Point mutations in a minibinder against a TRZ/ATZ family protein

The target was a TRZ/ATZ family protein from an Acidobacteriota bacterium, with this sequence: MPFHPTHLNLPLTGAVLDGLRAGDSVELSGAVISFRDATAARLMRALEAGEPLPVSLKNEILYAVGPSPPKPGQIIGSAGPTTTARMARFLPTLFAAGVRAVIGKGELHGDEMTPFLTHGAVYFAAIGGLGALLAKQISSATVVGYDDLGPEALYALEITAFPAVVIIDRQGRNFHETARAHWKRR

The starting binder was a helical miniprotein of 64 residues: MISAKEILDFFEEARGYGGPAEIFANSLTVEELKEALKEIKEENPDLYEYLVADAKEAVRKKRQ

Computed backbone of the complex, before any changes:
Amino acid sequence: MPFHPTHLNLPLTGAVLDGLRAGDSVELSGAVISFRDATAARLMRALEAGEPLPVSLKNEILYAVGPSPPKPGQIIGSAGPTTTARMARFLPTLFAAGVRAVIGKGELHGDEMTPFLTHGAVYFAAIGGLGALLAKQISSATVVGYDDLGPEALYALEITAFPAVVIIDRQGRNFHETARAHWKRR
Amino acid sequence: MISAKEILDFFEEARGYGGPAEIFANSLTVEELKEALKEIKEENPDLYEYLVADAKEAVRKKRQ
């Protein structure tokens, strides 16, 4: 009974997002959209041109996955998160298109935090950081766009009880800053 | 039962993975981290368990 993460069923409502606080332990279940550099660039071009997207980004959560081809018998290759900072330049446009949160890894600094703060988006950091652990939490992966990009295609992933911590909440609190403010020696 | 020293060693070894344990630890000195972990274990055991699990997985991956 001492371990009770908040169970969140996707998609997240505005009310649920407003209730999340930096430092919250969560388990995420439902569909997320996987993106990598090539997919993000393709989405940016489509949005800039006013072209239809392969899937609606409204109220979606993006999972920033590092490049890895699947090994035989795997649904996808290594599903470990990539650093969110690598995607930071795409995030203003993606959040404006309706994306509400990102699952990734790595600390964000300075201008990298600005899109989250501006759009009231949430940053989740995945527990474990390891593809093998997180792959058990991914039950399916379906190409939903840009299939010519092969492993870099736009995927819809079904995740189950995916463990994460809220790093940036909608009120602009940062887990790093919250730790400094609360636990710094006085 | 994992000792406080073992937990701190895991957090120090987790550097570079970018998980929540590293993000948390980067803001604190070792002494501040010791105090924070004691307080978190009492006040927010769910977060404590996640941070410990994250640090352990990061160390396990690093040793591969």

The site took in strand residues of the target, including S25 to E27 and P163 to V165, along with loops around F3, K105 and A126 to L130. It also included the helix carrying F175 to W183 and the basic tail that follows it. All the structures and outcomes described here were computed, and none was measured in an experiment.

The first trial was A4->E + S27->F + A36->V, with mutations in the binder's first, second and third helices. The starting design had no reliable placement on the target, so the old residues had no contacts to assign. The variant came out behind the start in the prediction. It could not be placed with confidence either, which left no structural explanation and no way to separate the mutations.

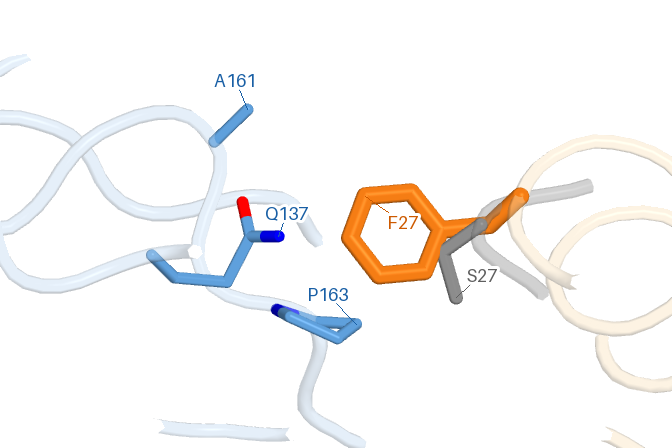
Binder S27->F near target Q137, A161 and P163, with the old binder laid onto the new pose, the old side chain gray, the new one orange and target residues blue. The close-ups each come from a single predicted structure, whose polar contacts are dashed; the description keeps to bonds found in a majority of the models.

The second trial made A36->V alone, adding a branched side chain to helix 3 where the alanine had no known partner. Predicted affinity decreased relative to the start. The pose remained uncertain, so contacts could not say why.

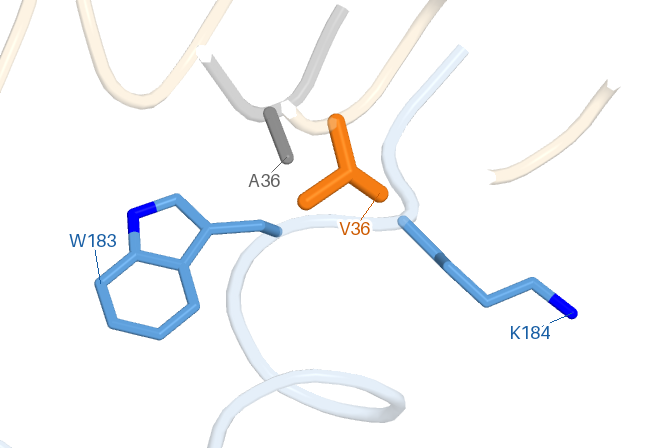
Binder A36->V, shown with target W183 and K184.

The third trial, D54->E + R60->N + K61->D, made helix 4 more acidic, again at positions without assignable contacts. This variant was predicted to bind more weakly than the start. It had no dependable pose, and blaming the change in charge would have been a guess.

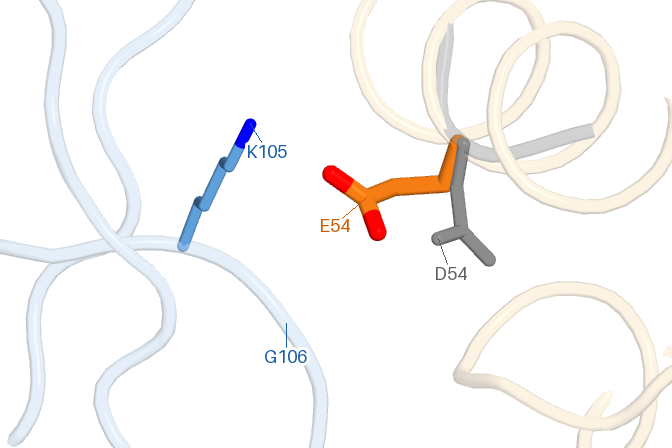
Binder D54->E near target K105 and G106, with the old binder laid onto the new pose.

The fourth trial, I23->L, moved the branch point of a hydrophobic side chain in helix 2 whose partners were likewise unknown. It came out behind the start in the prediction, still without a settled interface to interpret.

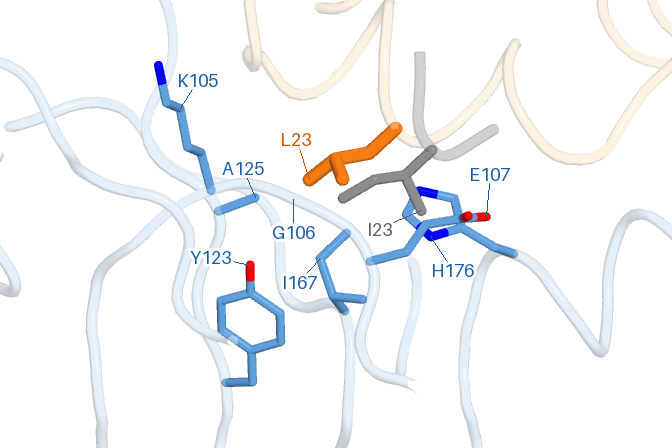
Binder I23->L, shown with target residues including K105, Y123, I167 and H176.

The fifth trial applied A36->V + D46->W + Y50->F to the still unplaced start, the latter two mutations falling in helix 4. Predicted affinity increased, and the variant became the running best. There was now a confident pose. Binder V36 rested against target W183. Binder W46 lay across target F3, P5, S25, E27 and P163 and made a hydrogen bond to E27, while binder F50 sat on target A126, I127 and P163 to V165.

Tryptophan offers a broad ring with a hydrogen bond donor, which plausibly suited a patch of mixed polarity, and phenylalanine matched the nonpolar surface beside it. Since A36->V alone had not helped, at least one of the helix 4 mutations was probably needed, but their shares could not be separated.

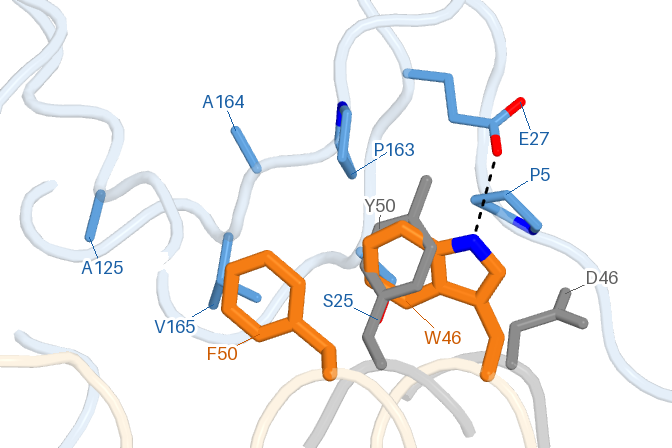
Binder Y50->F + D46->W, shown with target residues including P5, S25, E27, P163 and V165.

The sixth trial, F50->K, put a flexible, charged side chain in place of the ring that covered target A126, I127 and P163 to V165. The variant was predicted to bind far more weakly than the running best, and it lost its defined pose. The likely reason was the cost of burying a charge against nonpolar side chains, together with the loss of the ring's packing.

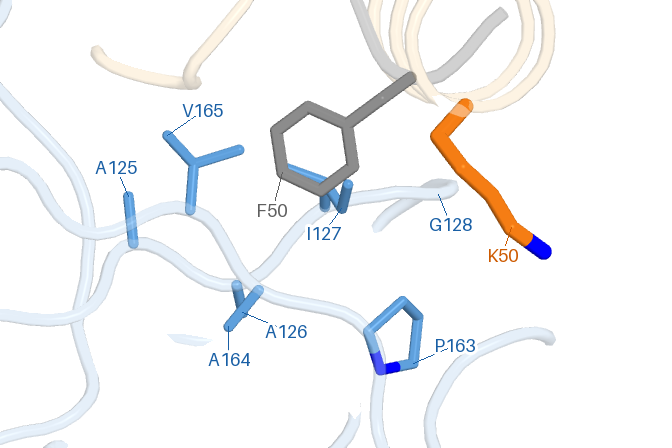
Binder F50->K, shown with target A125 to G128 and P163 to V165.

The seventh trial was P20->A, at the beginning of binder helix 2, where the proline leaned on target A125. Predicted affinity decreased sharply, and the binder could no longer be placed reliably. So small a contact seemed insufficient to explain that. Proline restricts the backbone, and this one may have set the geometry where a glycine-rich loop entered the helix.

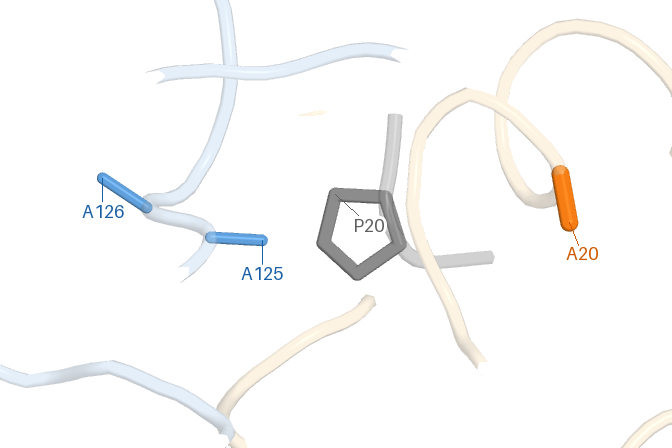
Binder P20->A near target A125 and A126, with the variant laid onto the earlier design's pose.

The eighth trial made S27->F, farther along helix 2. The serine touched target H176 and had a backbone hydrogen bond with target R180. The variant came out far ahead in the prediction and became the running best. Binder F27 lay against target A179, R180, W183 and K184. In binder helix 3, E32 now met target R185, and E35 and E39 formed salt bridges with it, while binder L47 lost contact with target W183.

The ring probably covered the target's last helix in a way that serine could not, helping to seat the binder's acidic residues beside the basic tail. The same mutation had been part of the unsuccessful first trial, which suggested that its value depended on the rest of the binder.

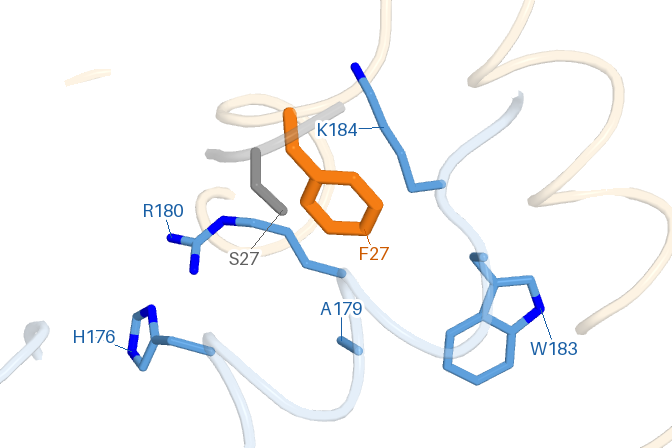
Binder S27->F, shown with target H176, A179, R180, W183 and K184.

The ninth trial, P20->I, replaced the helix 2 proline, which now rested on target A126. This variant was predicted to bind much more weakly than the running best and had no trustworthy pose. Neither a small nor a large nonpolar side chain had stood in for proline, strengthening the inference that its ring shape or backbone constraint mattered.

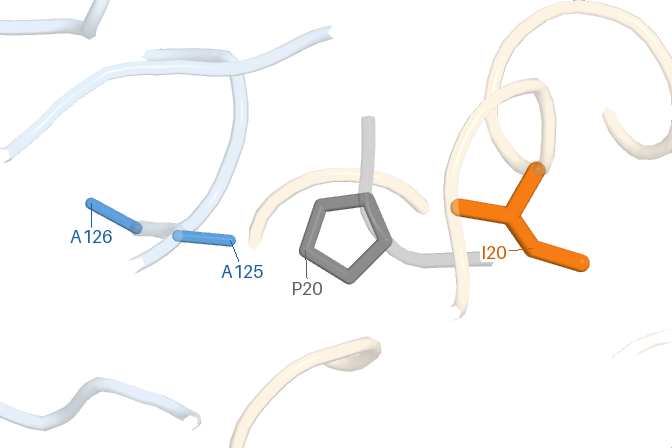
Binder P20->I near target A125 and A126, with the variant laid onto the earlier design's pose.

The tenth trial, F27->D, exchanged the ring lying on target A179, R180, W183 and K184 for a short acid. Predicted affinity decreased, and the running best kept F27. The aspartate made a hydrogen bond to target H176 and a backbone hydrogen bond with target K184. Binder G18 gained a backbone hydrogen bond with target E107, and binder L28 reached target K184, but binder E32 and E35 let go of target R185. The new interactions apparently did not repay the loss of aromatic packing and those tail contacts.

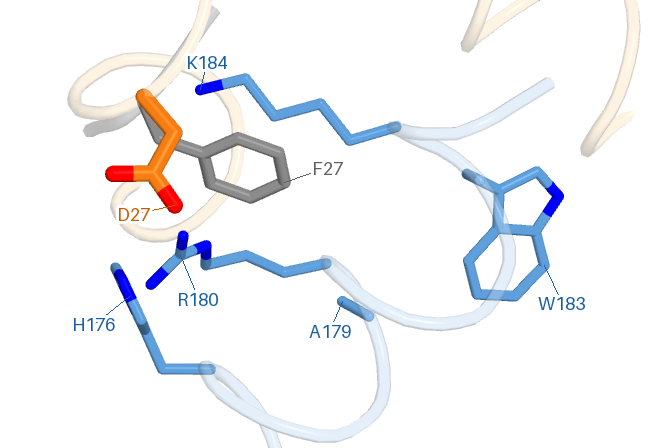
Binder F27->D, shown with target H176, A179, R180, W183 and K184.

The eleventh trial was K61->Y, near the end of helix 4, where the lysine sat close to another positive charge, target K105. The variant was predicted to bind more tightly and was carried forward as the running best. Binder Y61 settled against target G129 and L130, although the salt bridge from binder E35 to target R185 was lost. Relief of repulsion and new packing on the loop could both have contributed.

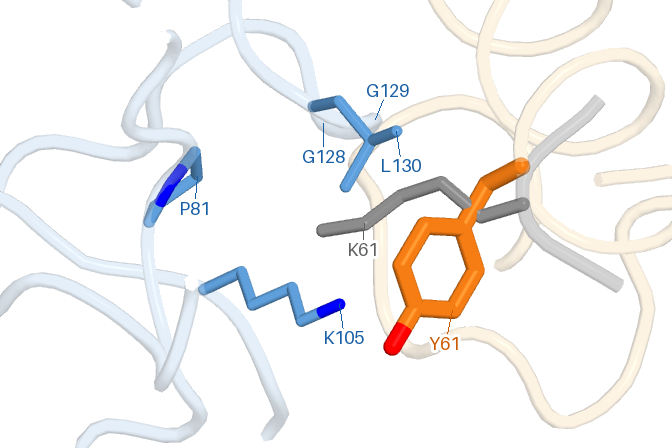
Binder K61->Y, shown with target P81, K105 and G128 to L130.

The twelfth trial, E43->D, shortened a helix 3 acid that made a hydrogen bond to target H182. Predicted affinity was essentially unchanged, and the running best stayed as it was. The aspartate lost that bond and only grazed target F3. The bond was probably worth little, as is common when water can satisfy both partners.

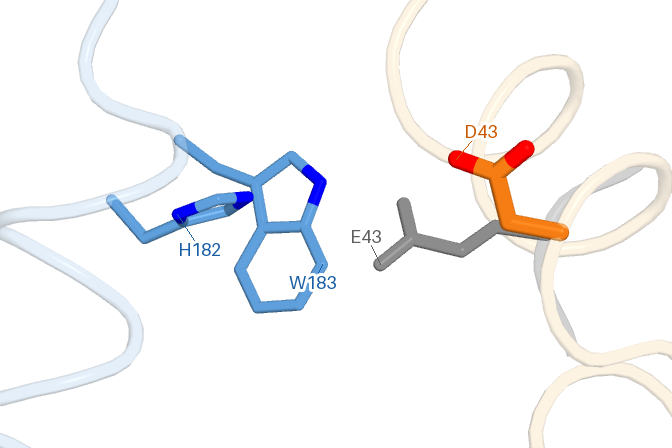
Binder E43->D, shown with target H182 and W183.

The thirteenth trial made D54->Y in helix 4, where the aspartate formed a hydrogen bond to the backbone of target G128. The variant came out far behind the running best in the prediction. The tyrosine lay on target I127, binder E57 shifted from I127 to target G129, and binder N26 gained a hydrogen bond to target E107. Meanwhile binder Y17 and G18 lost their backbone hydrogen bonds with target K105 and G106. A small carboxylate suits an exposed backbone amide, and the bulky ring probably both removed that interaction and disturbed the fit of the binder's loop.

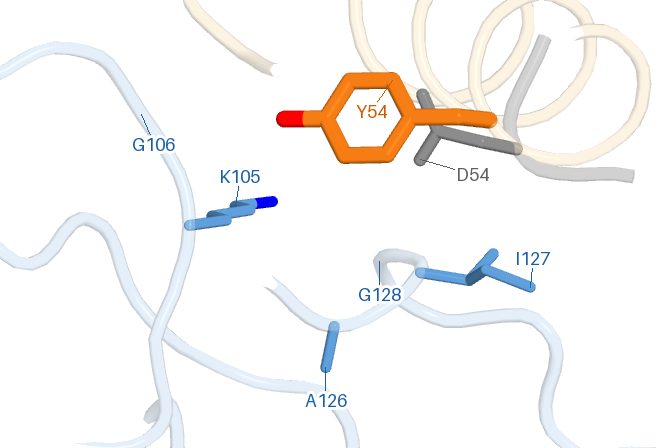
Binder D54->Y, shown with target K105, G106 and A126 to G128.

The fourteenth trial, E57->L, changed a helix 4 glutamate that rested on target I127. The variant was predicted to bind more weakly than the running best. The leucine contacted target G129 instead, where a glycine may have offered too little surface to reward a more hydrophobic side chain.

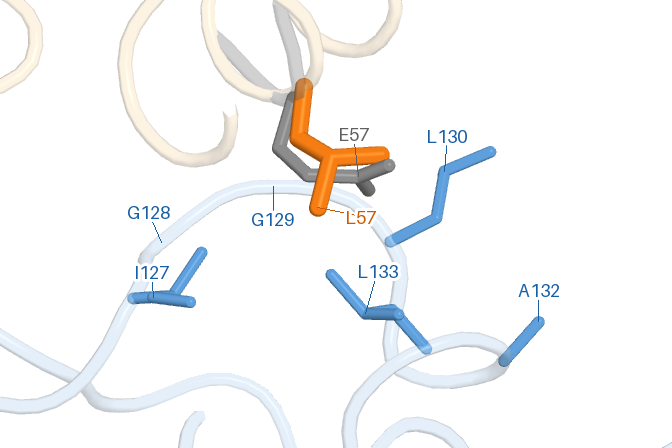
Binder E57->L, shown with target I127 to L130, A132 and L133.

The fifteenth trial combined E32->T + F50->L + Q64->S. Binder E32 had lain against target R185, F50 had covered target A126, I127 and P163 to V165, and the terminal Q64 had just brushed target L130. Predicted affinity decreased greatly against the running best. Binder T32 still touched target R185, S64 had no lasting contact, and L50 reached only target I127 and V165.

Binder P20 picked up target V165. Binder W46 gained target H4 but lost target P163 and its hydrogen bond to target E27, and binder N44 lost its hydrogen bond to target S25. Leucine may have filled the patch too poorly to keep its neighbours in place, though the other mutations could have shared the blame.

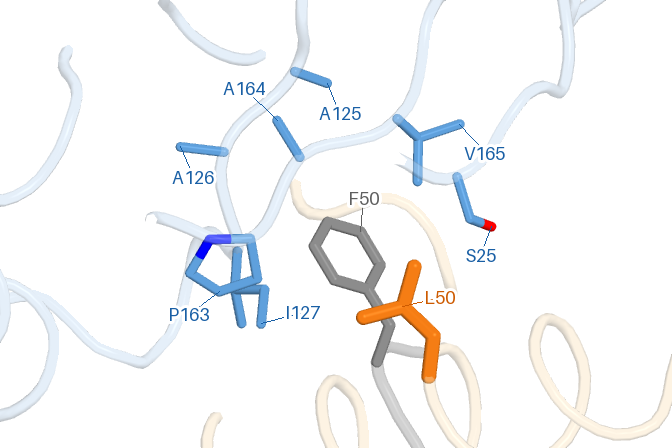
Binder F50->L, shown with target S25, A125 to I127 and P163 to V165.

The sixteenth trial was E35->W, at a helix 3 position that by now made only glancing contact with target R185. The variant came out far behind the running best in the prediction, and its placement became uncertain. The contacts did not explain a loss of that size.

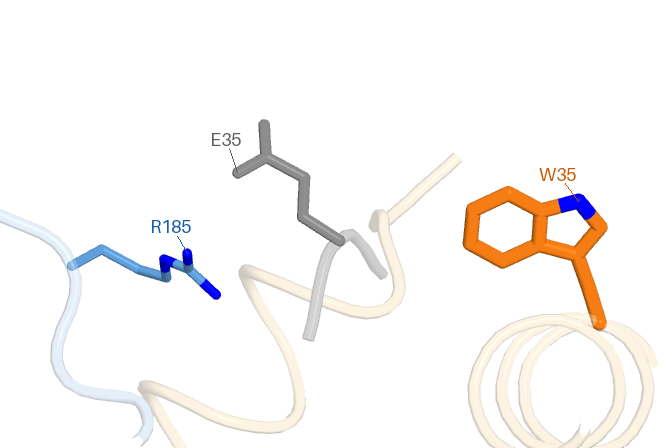
Binder E35->W near target R185, with the variant laid onto the earlier design's pose.

The seventeenth trial, F27->S, restored the original serine where the ring lay on target A179, R180 and W183. This variant was predicted to bind far more weakly than the running best. The serine touched only target H176, and binder Y17 lost its backbone hydrogen bond with target K105. The reversal supported the idea that aromatic packing here remained important with binder Y61 present.

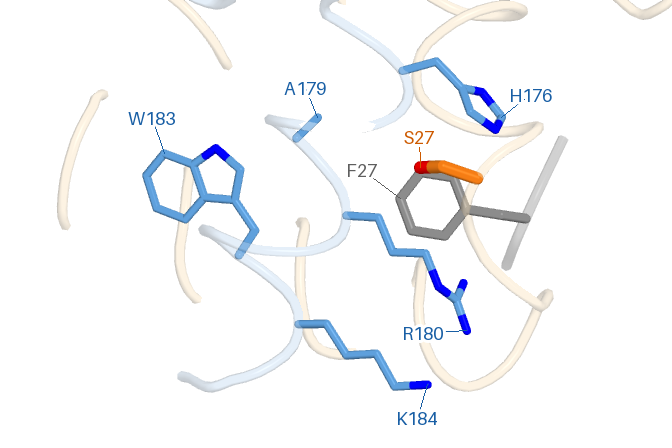
Binder F27->S, shown with target H176, A179, R180, W183 and K184.

The best design overall came from the eleventh trial and carried S27->F + A36->V + D46->W + Y50->F + K61->Y. It had a confidently modelled interface and was predicted to bind far more tightly than the start.

Its sequence was: MISAKEILDFFEEARGYGGPAEIFANFLTVEELKEVLKEIKEENPWLYEFLVADAKEAVRYKRQ

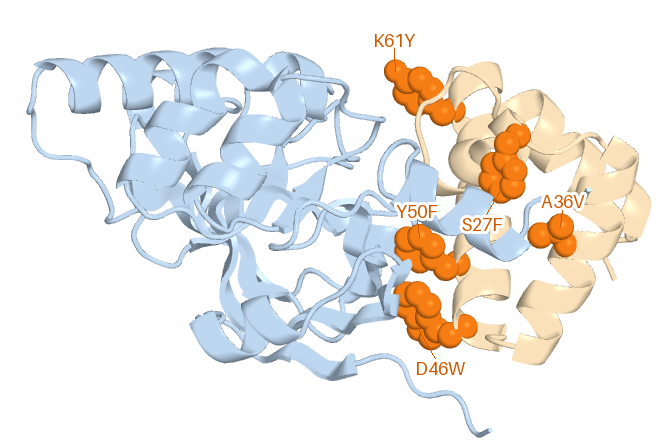
The whole final complex, with the target pale blue, the binder pale orange and the side chains that differ from the start as orange spheres.

For this target, the predictions favored a binder with aromatic side chains on both the last helix and the strand surface. Phenylalanine at binder position 27, against target A179, R180 and W183, had the clearest support, with binder I23, F24, V36 and I40 adding nonpolar packing along the same helix. On the strand surface, the favored arrangement had phenylalanine at position 50 over target I127 and P163 to V165, and tryptophan at 46 reaching target F3, P5 and E27, although the tryptophan was never tested alone. At position 61, tyrosine on target G129 and L130 was preferred to a positive charge near target K105.

Around those rings, the predictions favored keeping the binder's proline at 20, its aspartate at 54 for the backbone of target G128, and its glutamate at 57. The best model also paired the binder's Y17 and G18 loop with target K105 and G106 and set binder E32 and E39 beside target R185, while position 43 accepted either acid. The changes to avoid were a charge at 50, a small polar residue at 27, loss of the proline and large rings at 35 or 54. Added bulk seemed to help where it met an open nonpolar surface, and to hurt where it displaced a close backbone interaction.